# A nanobody against adenosylmethionine decarboxylase

The target is a gammaproteobacterial adenosylmethionine decarboxylase, or possibly one domain of it: MDDFGYHTIWDITGADARLLKDAPALHDFFLSTLQRSRFTVLDHLTHKFNAGGEGVTGLYLLSESHLSYHTYPESHYISIDIYTCGSNNLSINEGIRGFFGGDVKVKSRTLLRGSNVVVTTEVENETCQ

The starting binder is a nanobody: QVQLVESGGGLVQSGDSLRLSCTASGRPVSSFILGWYRQAPGKRRELVADILGVSFTNYADSVKGRFTISRDNTKDTVYLQMNSLKPEDTAVYYCNAGRLSTKENYWGKGTQVTVSS

In silico complex, binder last:
């Protein structure tokens, strides 16, 4: 009966707008990253918006919870959320810099989740690798 | 609808370097996973290296540290720099462009690399 989880959020700025509009490449990146990280993907949904900045939203249902992302090409920005049990230092940091380029700025923080979490404590996150 | 043409293969001696190139035509391939596979006689085709996005790369254990994959999306071209070649690197090297979301998969005709001792 362990409902403890780690919810890590990434804010990445300085990303190439062409990559941020590229729904197939984004899907392949996140799927490959999840599979390499021993996450079990149960289902996924991807949508590219034709209006505005041509952003992409993706959702991945994991047996360990979920991953989601939203791109904002007009701002050179992507937000990434991953909620999972047992891990808050995923190989996704290296993959993010590989996919988007090493000069993007990566900010992240981790929130502890669970019915017995009395004090919300952010776990120190690695930035800039 | 994507055509892939490899170049740069040949006969070299152990310890030499080669650079393979593969140029895509028909459609832009910037959103594709680009890769190099190889097949030695009597063996299955195996992944050597692939690349997605800027530099999201994957390498076979047998080539890590010796081979480097890179791409130039303005030329729809992928490269494989092969250093410290060994006789066991002898194979036909195939260029591949793939996309998981659509299950698209395109192959070049291959280029022979032969490494003599």
């Amino acid at each position: 009966m362990d409902d403890f989880g780690y919810h890590t959020i990434w804010d990445i700025t300085g990303a190439d707008a062409r990559l941020l509009k590229d729904a197939p490449a984004l899907h392949d990146f996140f799927l490959s990253t999840l599979q390499r990280s021993r996450f079990t993907v149960l289902d996924h949904l991807t949508h590219k918006f034709n209006a505005g900045g041509e952003g992409v939203t993706g959702l991945y249902l994991l047996s360990e919870s979920h991953l989601s992302y939203h791109t904002y090409p007009e701002s050179h920005y992507i937000s990434i959320d991953i909620y999972t049990c047992g891990s808050n230092n995923l190989s996704i940091n290296e993959g993010i810099r590989g996919f988007f380029g090493g000069d993007v700025k990566v900010k992240s923080r981790t929130l502890l989740r669970g019915s017995n979490v009395v004090v919300t404590t952010e776990v120190e996150n690695e930035t800039c690798q | 609808q994507v055509q892939l043409v490899e170049s740069g293969g040949g006969l070299v001696q152990s310890g030499d370097s080669l650079r393979l190139s593969c140029t895509a035509s028909g459609r832009p391939v910037s959103s594709f996973i680009l890769g190099w596979y190889r097949q030695a006689p009597g063996k299955r085709r195996e992944l050597v290296a692939d690349i997605l996005g800027v530099s999201f790369t994957n390498y076979a254990d047998s080539v890590k540290g010796r081979f480097t994959i890179s791409r130039d999306n303005t030329k729809d071209t992928v490269y494989l720099q092969m250093n410290s070649l060994k006789p066991e690197d002898t194979a036909v090297y195939y260029c591949n462009a793939g996309r998981l979301s659509t299950k698209e998969n395109y192959w070049g005709k291959g280029t022979q690399v032969t490494v003599s001792s």

The target site is largely helical, taking in residues from Leu19 to Arg36 and from Gly95 to Gly101. Both chains are numbered sequentially, without an antibody numbering scheme. All structures and effects here come from computation, and none from experiment.

Every mutation is in the binder, and each variant is built on and compared with the reference, the best design up to that point.

## CDR2 and neighbouring CDR1

Problem: Binder Val54 packs against target Phe99, Phe100 and Gly101 and forms a backbone hydrogen bond with Phe99. What does p.Val54Asn do?

Solution: It is predicted to destabilize the complex greatly, and no reliable pose emerges. A polar amide is probably a poor partner for two phenylalanines.

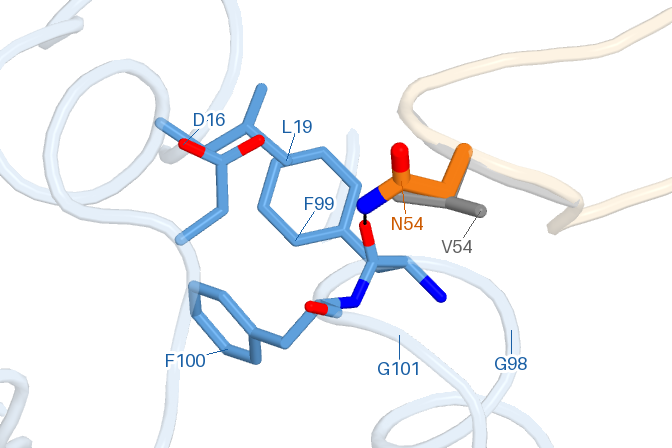
p.Val54Asn near target Phe99, Phe100 and Gly101, with the old side chain gray, the new one orange and the target blue. Here and below, any dashes link polar atoms that lie close in one sampled model; the description keeps to bonds found in a majority of the models.

Problem: Binder Phe56 lies against target Phe29, Ser32, Arg36, Gly95, Gly98 and Phe99, its backbone bonded to Gly98. What follows from pairing p.Phe56Asn with p.Val54Ala, at the valine beside target Phe100?

Solution: Predicted affinity is far lower, and the binder's placement is uncertain. Both mutations remove nonpolar surface, but their effects cannot be separated here.

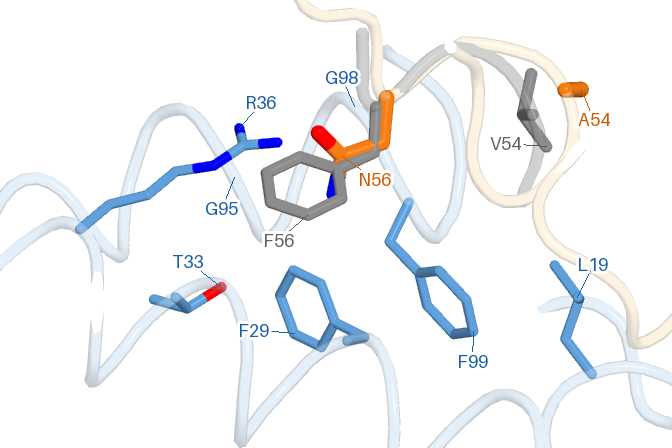
p.Val54Ala and p.Phe56Asn overlaid on the reference pose, near target Phe29, Arg36 and Phe99.

Problem: Binder Leu52 contacts target Asp28, Phe29 and Phe99. How does an aromatic ring, from p.Leu52Phe, fare here?

Solution: The modelled interaction gets much weaker, with no dependable pose. Phenylalanine is still hydrophobic, so its size or flat shape is the likely difficulty.

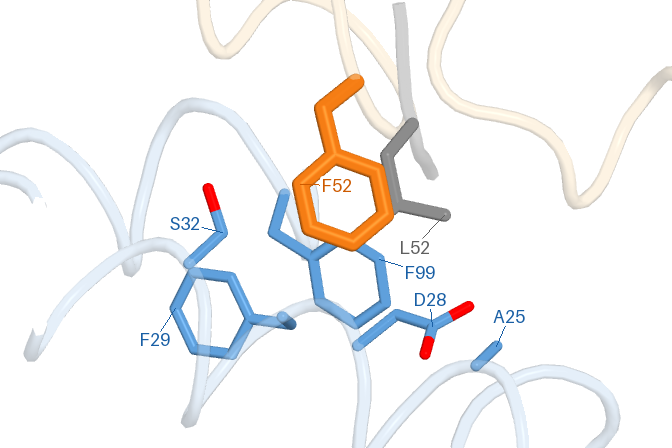
p.Leu52Phe beside target Asp28, Phe29 and Phe99.

Problem: In CDR1, binder Ser31 only grazes target Asp22 and Ala25. What is the effect of p.Ser31Arg?

Solution: It is predicted to be deleterious. Arg31 forms a salt bridge with target Asp22, binder Arg99 forms another with target Asp28, and binder Leu100 gains packing on target Leu31 and Ser32. However, binder Val54 loses its backbone bond to target Phe99 and its packing on Phe99 and Gly101. The long side chain may shift the binder, costing more at CDR2 than the exposed ion pairs repay.

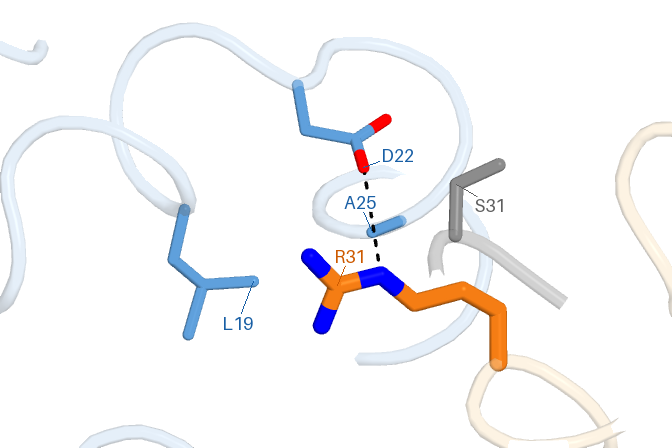
p.Ser31Arg with target Leu19, Asp22 and Ala25.

Problem: What happens with p.Phe56Asn alone, replacing the ring that spans target Phe29, Arg36 and Phe99?

Solution: Predicted affinity falls steeply, and the model cannot settle on a pose. This mutation is thus damaging without p.Val54Ala, probably because a small amide cannot cover the same surface.

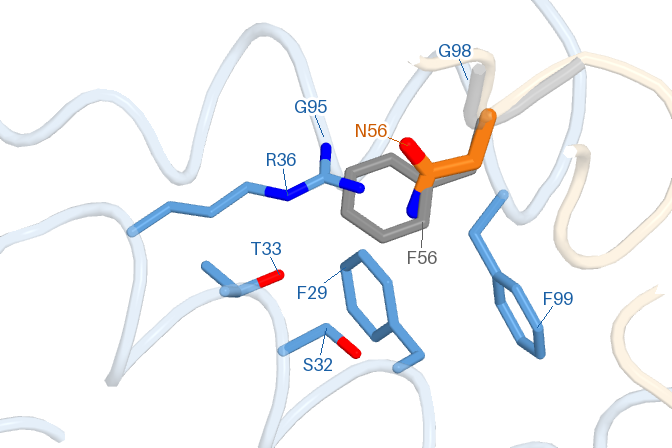
p.Phe56Asn overlaid on the reference pose, among target Phe29, Ser32, Arg36 and Phe99.

Problem: Binder Ser55 hydrogen-bonds to the backbone of target Gly98 through both its backbone and its hydroxyl. What comes of p.Ser55Ala?

Solution: It is predicted to stabilize the complex and enters the reference. Ala55 keeps the backbone bond, while the hydroxyl bond and binder Phe56's packing on target Gly98 disappear. These contacts do not explain the gain, though they suggest that the hydroxyl is dispensable.

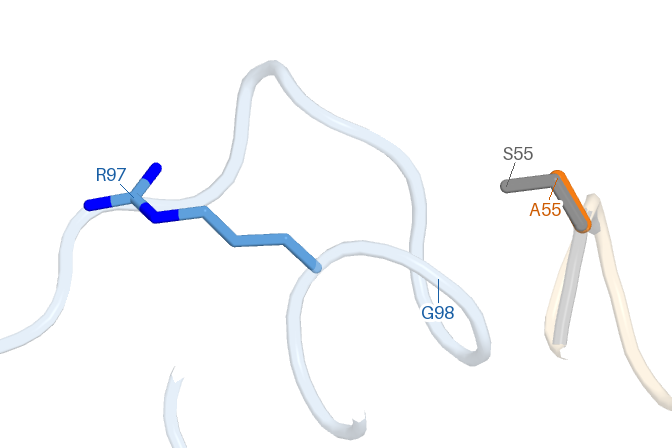
p.Ser55Ala next to target Arg97 and Gly98.

## CDR3 and the flanks of the site

Problem: Binder Leu100, in CDR3, rests on target Asp28 and Leu31 and bonds to Asp28 through its backbone. How does p.Leu100Thr compare?

Solution: The modelled interaction gets stronger, and the mutation is carried forward. Thr100 retains the backbone bond, adds a side-chain hydrogen bond to target Asp28 and packs on His27. A hydroxyl plausibly suits this carboxylate better than a hydrocarbon does.

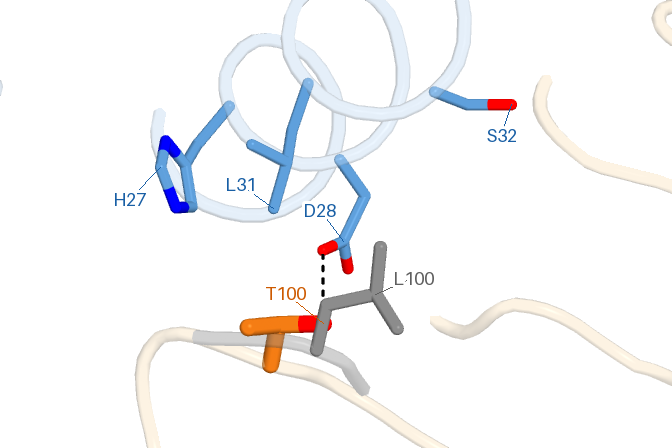
p.Leu100Thr with target His27, Asp28 and Leu31.

Problem: Binder Ile33 packs on target Asp28, and binder Asn58 now just brushes target Arg36. What do p.Ile33Thr and p.Asn58Gln do together?

Solution: Predicted affinity is higher, so both join the reference. Thr33 has little contact with target Asp28, while the longer Gln58 packs against Arg36. Less hydrocarbon beside a charge could help, as could the added reach, but neither mutation is tested alone.

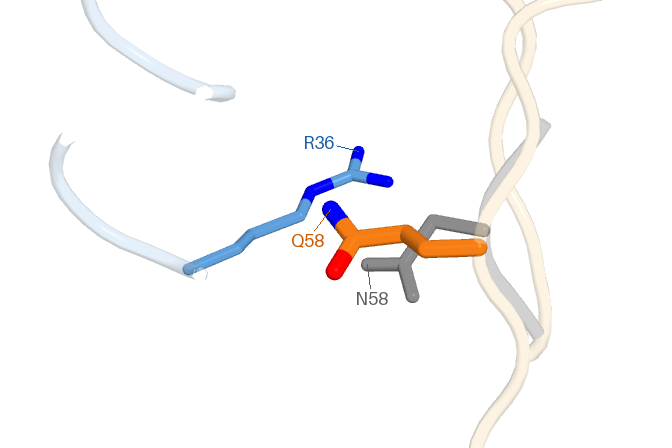
p.Asn58Gln, one of the two mutations, beside target Arg36.

Problem: The backbone of binder Thr57 hydrogen-bonds to target Arg36. What is the result of p.Thr57Trp?

Solution: It is predicted to be strongly deleterious. Trp57 makes only slight contact with target Arg36, and the bond is gone. The bulky ring may disturb the local backbone while finding nothing to pack against.

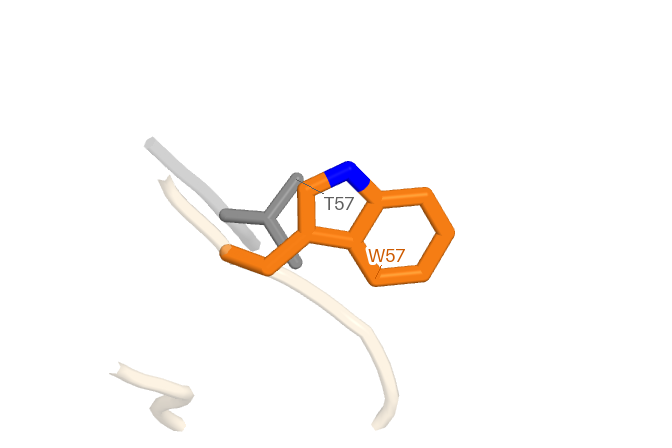
Close-up of p.Thr57Trp, with no target residue near enough to be drawn.

## The CDR2 loop and the CDR3 rim

Problem: In the reference, binder Leu52 touches target Ala25, Asp28, Phe29 and Phe99. What does p.Leu52Tyr do among these mixed neighbours?

Solution: The complex is predicted to be far less stable, and no trustworthy pose is found. As with phenylalanine, the ring probably fits badly in the space that leucine fills.

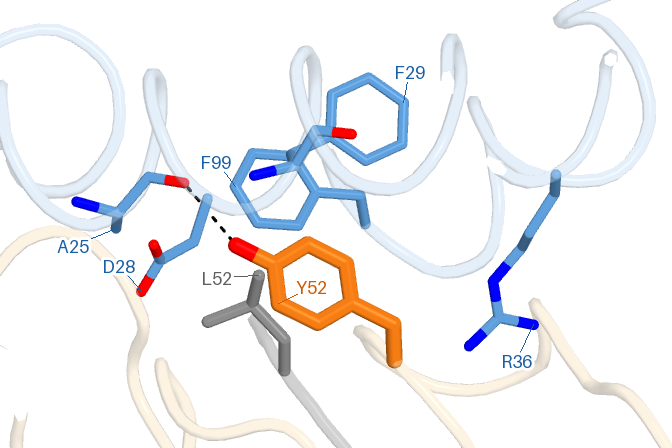
p.Leu52Tyr among target Ala25, Asp28, Phe29 and Phe99.

Problem: Binder Ser101 now sits lightly against target Pro24, His27 and Asp28. How does p.Ser101Trp affect the complex?

Solution: It is predicted to be neutral, and the reference keeps serine. Trp101 packs on target Ala23, Pro24, His27 and Thr46. This rim evidently has room, but the added contact may be too exposed to contribute much.

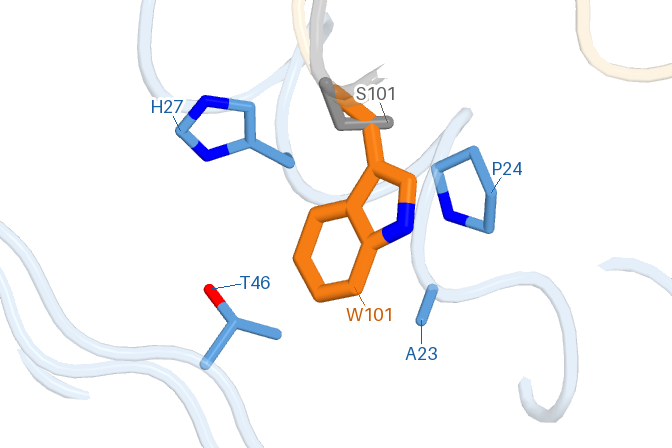
p.Ser101Trp with target Ala23, Pro24, His27 and Thr46.

Problem: Binder Gly53 skims target Leu19 and Phe99, and binder Val54 packs on target Phe99, Phe100 and Gly101. What follows from p.Gly53Pro with p.Val54Asp?

Solution: The modelled interaction gets far weaker, leaving the pose unresolved. Proline restricts the backbone, and aspartate brings a charge to a hydrophobic patch. Either could be responsible.

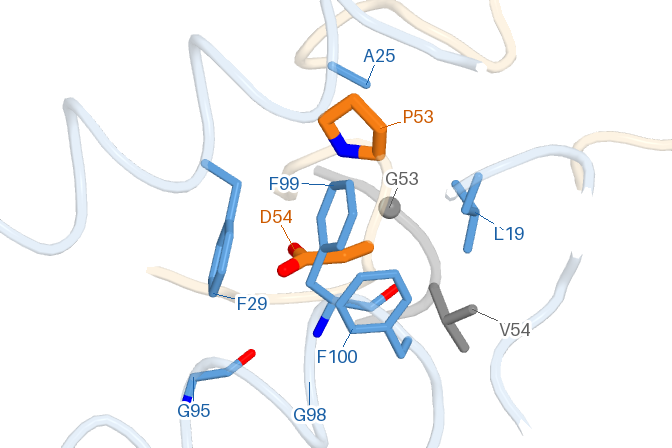
p.Gly53Pro and p.Val54Asp overlaid on the reference pose, near target Leu19, Phe99 and Phe100.

Problem: What about a smaller residue where binder Leu52 meets target Phe29 and Phe99, as in p.Leu52Ser?

Solution: Predicted affinity is much lower, with no convincing placement. Serine probably leaves the hydrophobic space unfilled. Taken with the two aromatic variants, this suggests that both size and shape matter here.

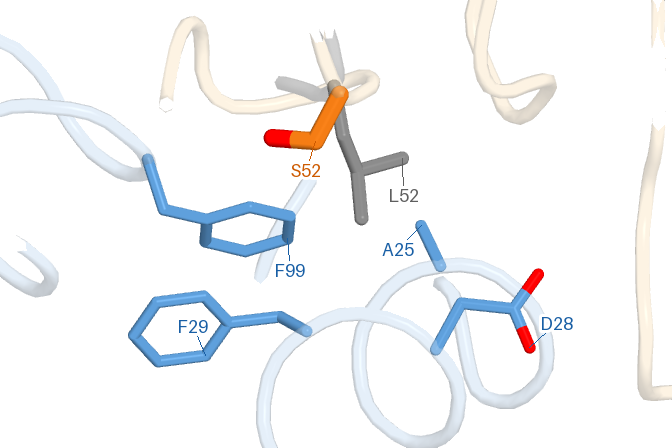
p.Leu52Ser overlaid on the reference pose, facing target Ala25, Asp28, Phe29 and Phe99.

## Binder Ser31, Phe56 and Ser101

Problem: Binder Ser31 lies at the edge of target Asp22 and Ala25, while binder Phe56 covers target Phe29, Ser32, Arg36, Gly95 and Phe99. How do p.Ser31Asn and p.Phe56Ser fare together?

Solution: They are predicted to destabilize the complex severely, and the pose is uncertain. Losing the ring could suffice, judging from p.Phe56Asn, but the share of Asn31 is unknown.

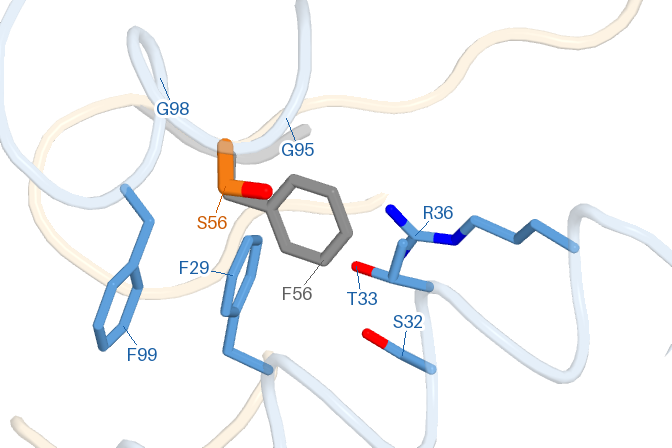
p.Phe56Ser, one of the two mutations, near target Phe29, Ser32, Arg36 and Phe99.

Problem: What does p.Phe56Tyr do, adding a hydroxyl to the ring beside target Phe29, Ser32 and Phe99?

Solution: Predicted affinity is about the same, so phenylalanine stays. Tyr56 preserves the packing and the backbone bond to target Gly98, and adds hydrogen bonds to target Ser32 and Thr33, including the Thr33 backbone. The ring seems to do the work, with the new bonds perhaps only replacing bonds to water.

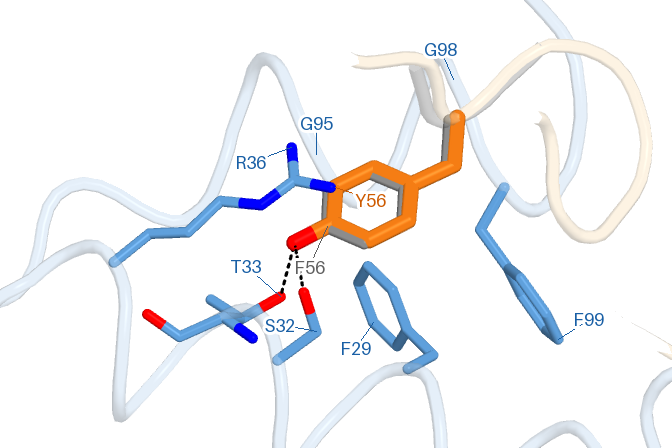
p.Phe56Tyr with target Phe29, Ser32, Thr33 and Phe99.

Problem: Binder Ser31 makes only glancing contact with target Asp22 and Ala25. What comes of p.Ser31Glu?

Solution: It is predicted to be highly deleterious and gives no reliable pose. Repulsion from target Asp22 is plausible. Since arginine also lowers predicted affinity, though less, side-chain length may matter as well as charge.

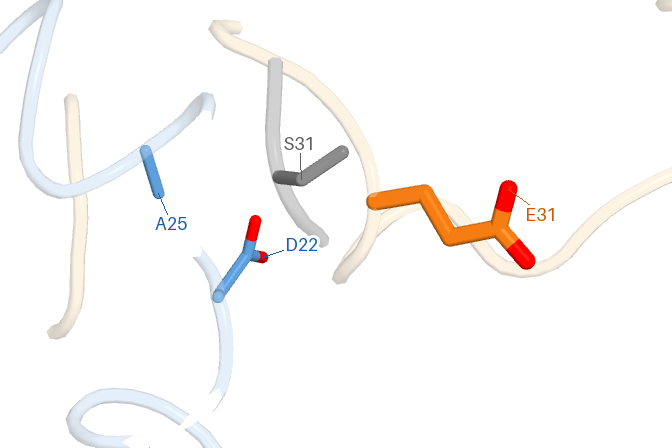
p.Ser31Glu near target Asp22 and Ala25.

Problem: How does p.Ser101Phe fare, replacing the serine that grazes target Pro24, His27 and Asp28?

Solution: The modelled interaction is essentially unchanged, and the reference stands. Phe101 packs on target Pro24, His27 and Thr46 and bonds to Asp28 through its backbone, while binder Thr100 loses its side-chain bond to Asp28. Gains and losses may cancel, and as with tryptophan, rim packing brings no clear benefit.

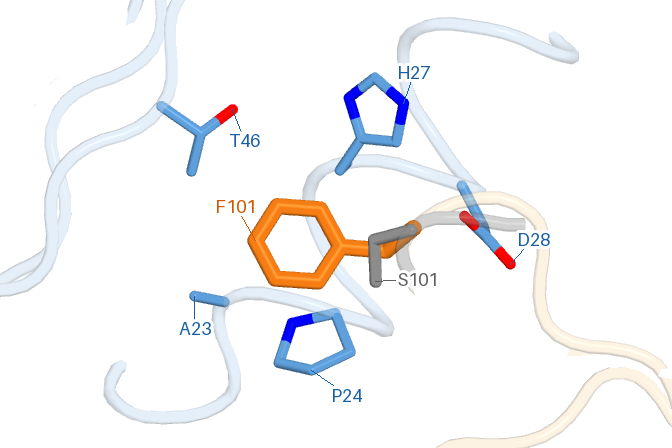
p.Ser101Phe with target Pro24, His27, Asp28 and Thr46.

Problem: Binder Ser31 lightly touches target Asp22 and Ala25, as binder Gly53 does target Leu19 and Phe99. What do p.Ser31Val and p.Gly53Leu do together?

Solution: Predicted affinity drops sharply, and the model finds no secure pose. The larger side chains may crowd the target, or the loop may need glycine's flexibility. The two effects cannot be told apart.

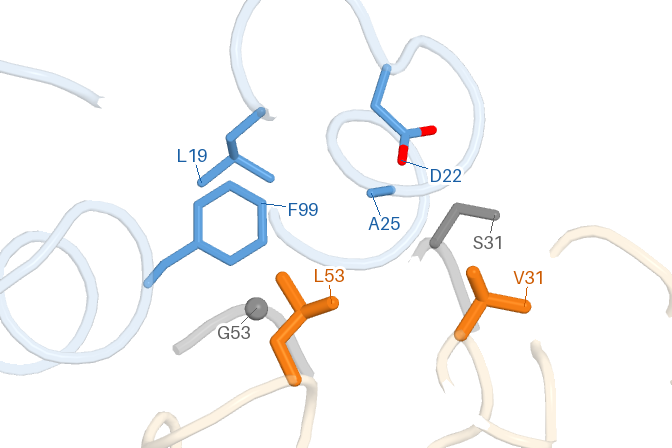
p.Ser31Val and p.Gly53Leu near target Leu19, Asp22, Ala25 and Phe99.

## The whole interface

The best design carries p.Ile33Thr, p.Ser55Ala, p.Asn58Gln and p.Leu100Thr. Its predicted affinity is far higher than that of the starting binder, and its interface is modelled with confidence.

Its sequence is: QVQLVESGGGLVQSGDSLRLSCTASGRPVSSFTLGWYRQAPGKRRELVADILGVAFTQYADSVKGRFTISRDNTKDTVYLQMNSLKPEDTAVYYCNAGRTSTKENYWGKGTQVTVSS

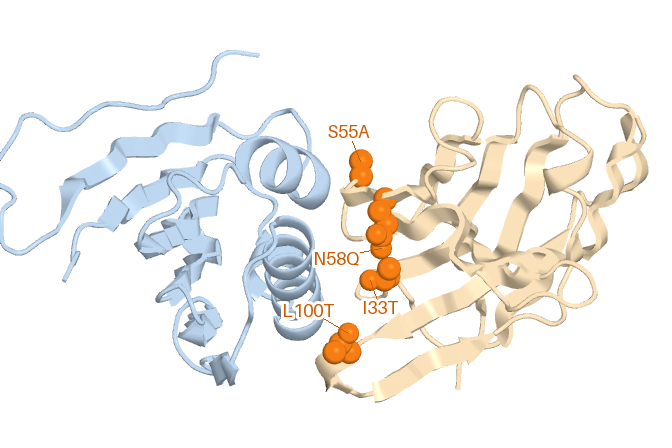
The final complex, with the target pale blue, the binder pale orange and the mutated side chains as orange spheres.

The predictions favor a hydrophobic CDR2 set against target Phe29, Phe99 and Phe100. On the binder, this means leucine at 52, valine at 54 and an aromatic ring at 56, either phenylalanine or tyrosine. Backbone hydrogen bonds from binder residues 54, 55 and 56 to target Phe99 and Gly98 accompany this packing, and alanine is preferred to serine at 55.

Around the target's charged residues, the predictions favor modest polar side chains on the binder: Thr100 bonding to target Asp28, Thr57 with its backbone bonded to target Arg36, and Thr33 with Gln58, which are supported only as a pair. Binder Arg99 rests on target Pro24 but is not varied, and position 101 accepts aromatic rings without predicted gain.

In the binder, the predictions argue against aromatic rings or serine at 52, small polar residues at 54 or 56, tryptophan at 57 and long charged side chains at 31. Gly53 is safest kept, although it is only ever mutated alongside another residue. Above all, they disfavor new contacts at the edge that come at the expense of CDR2's fit against target Phe99.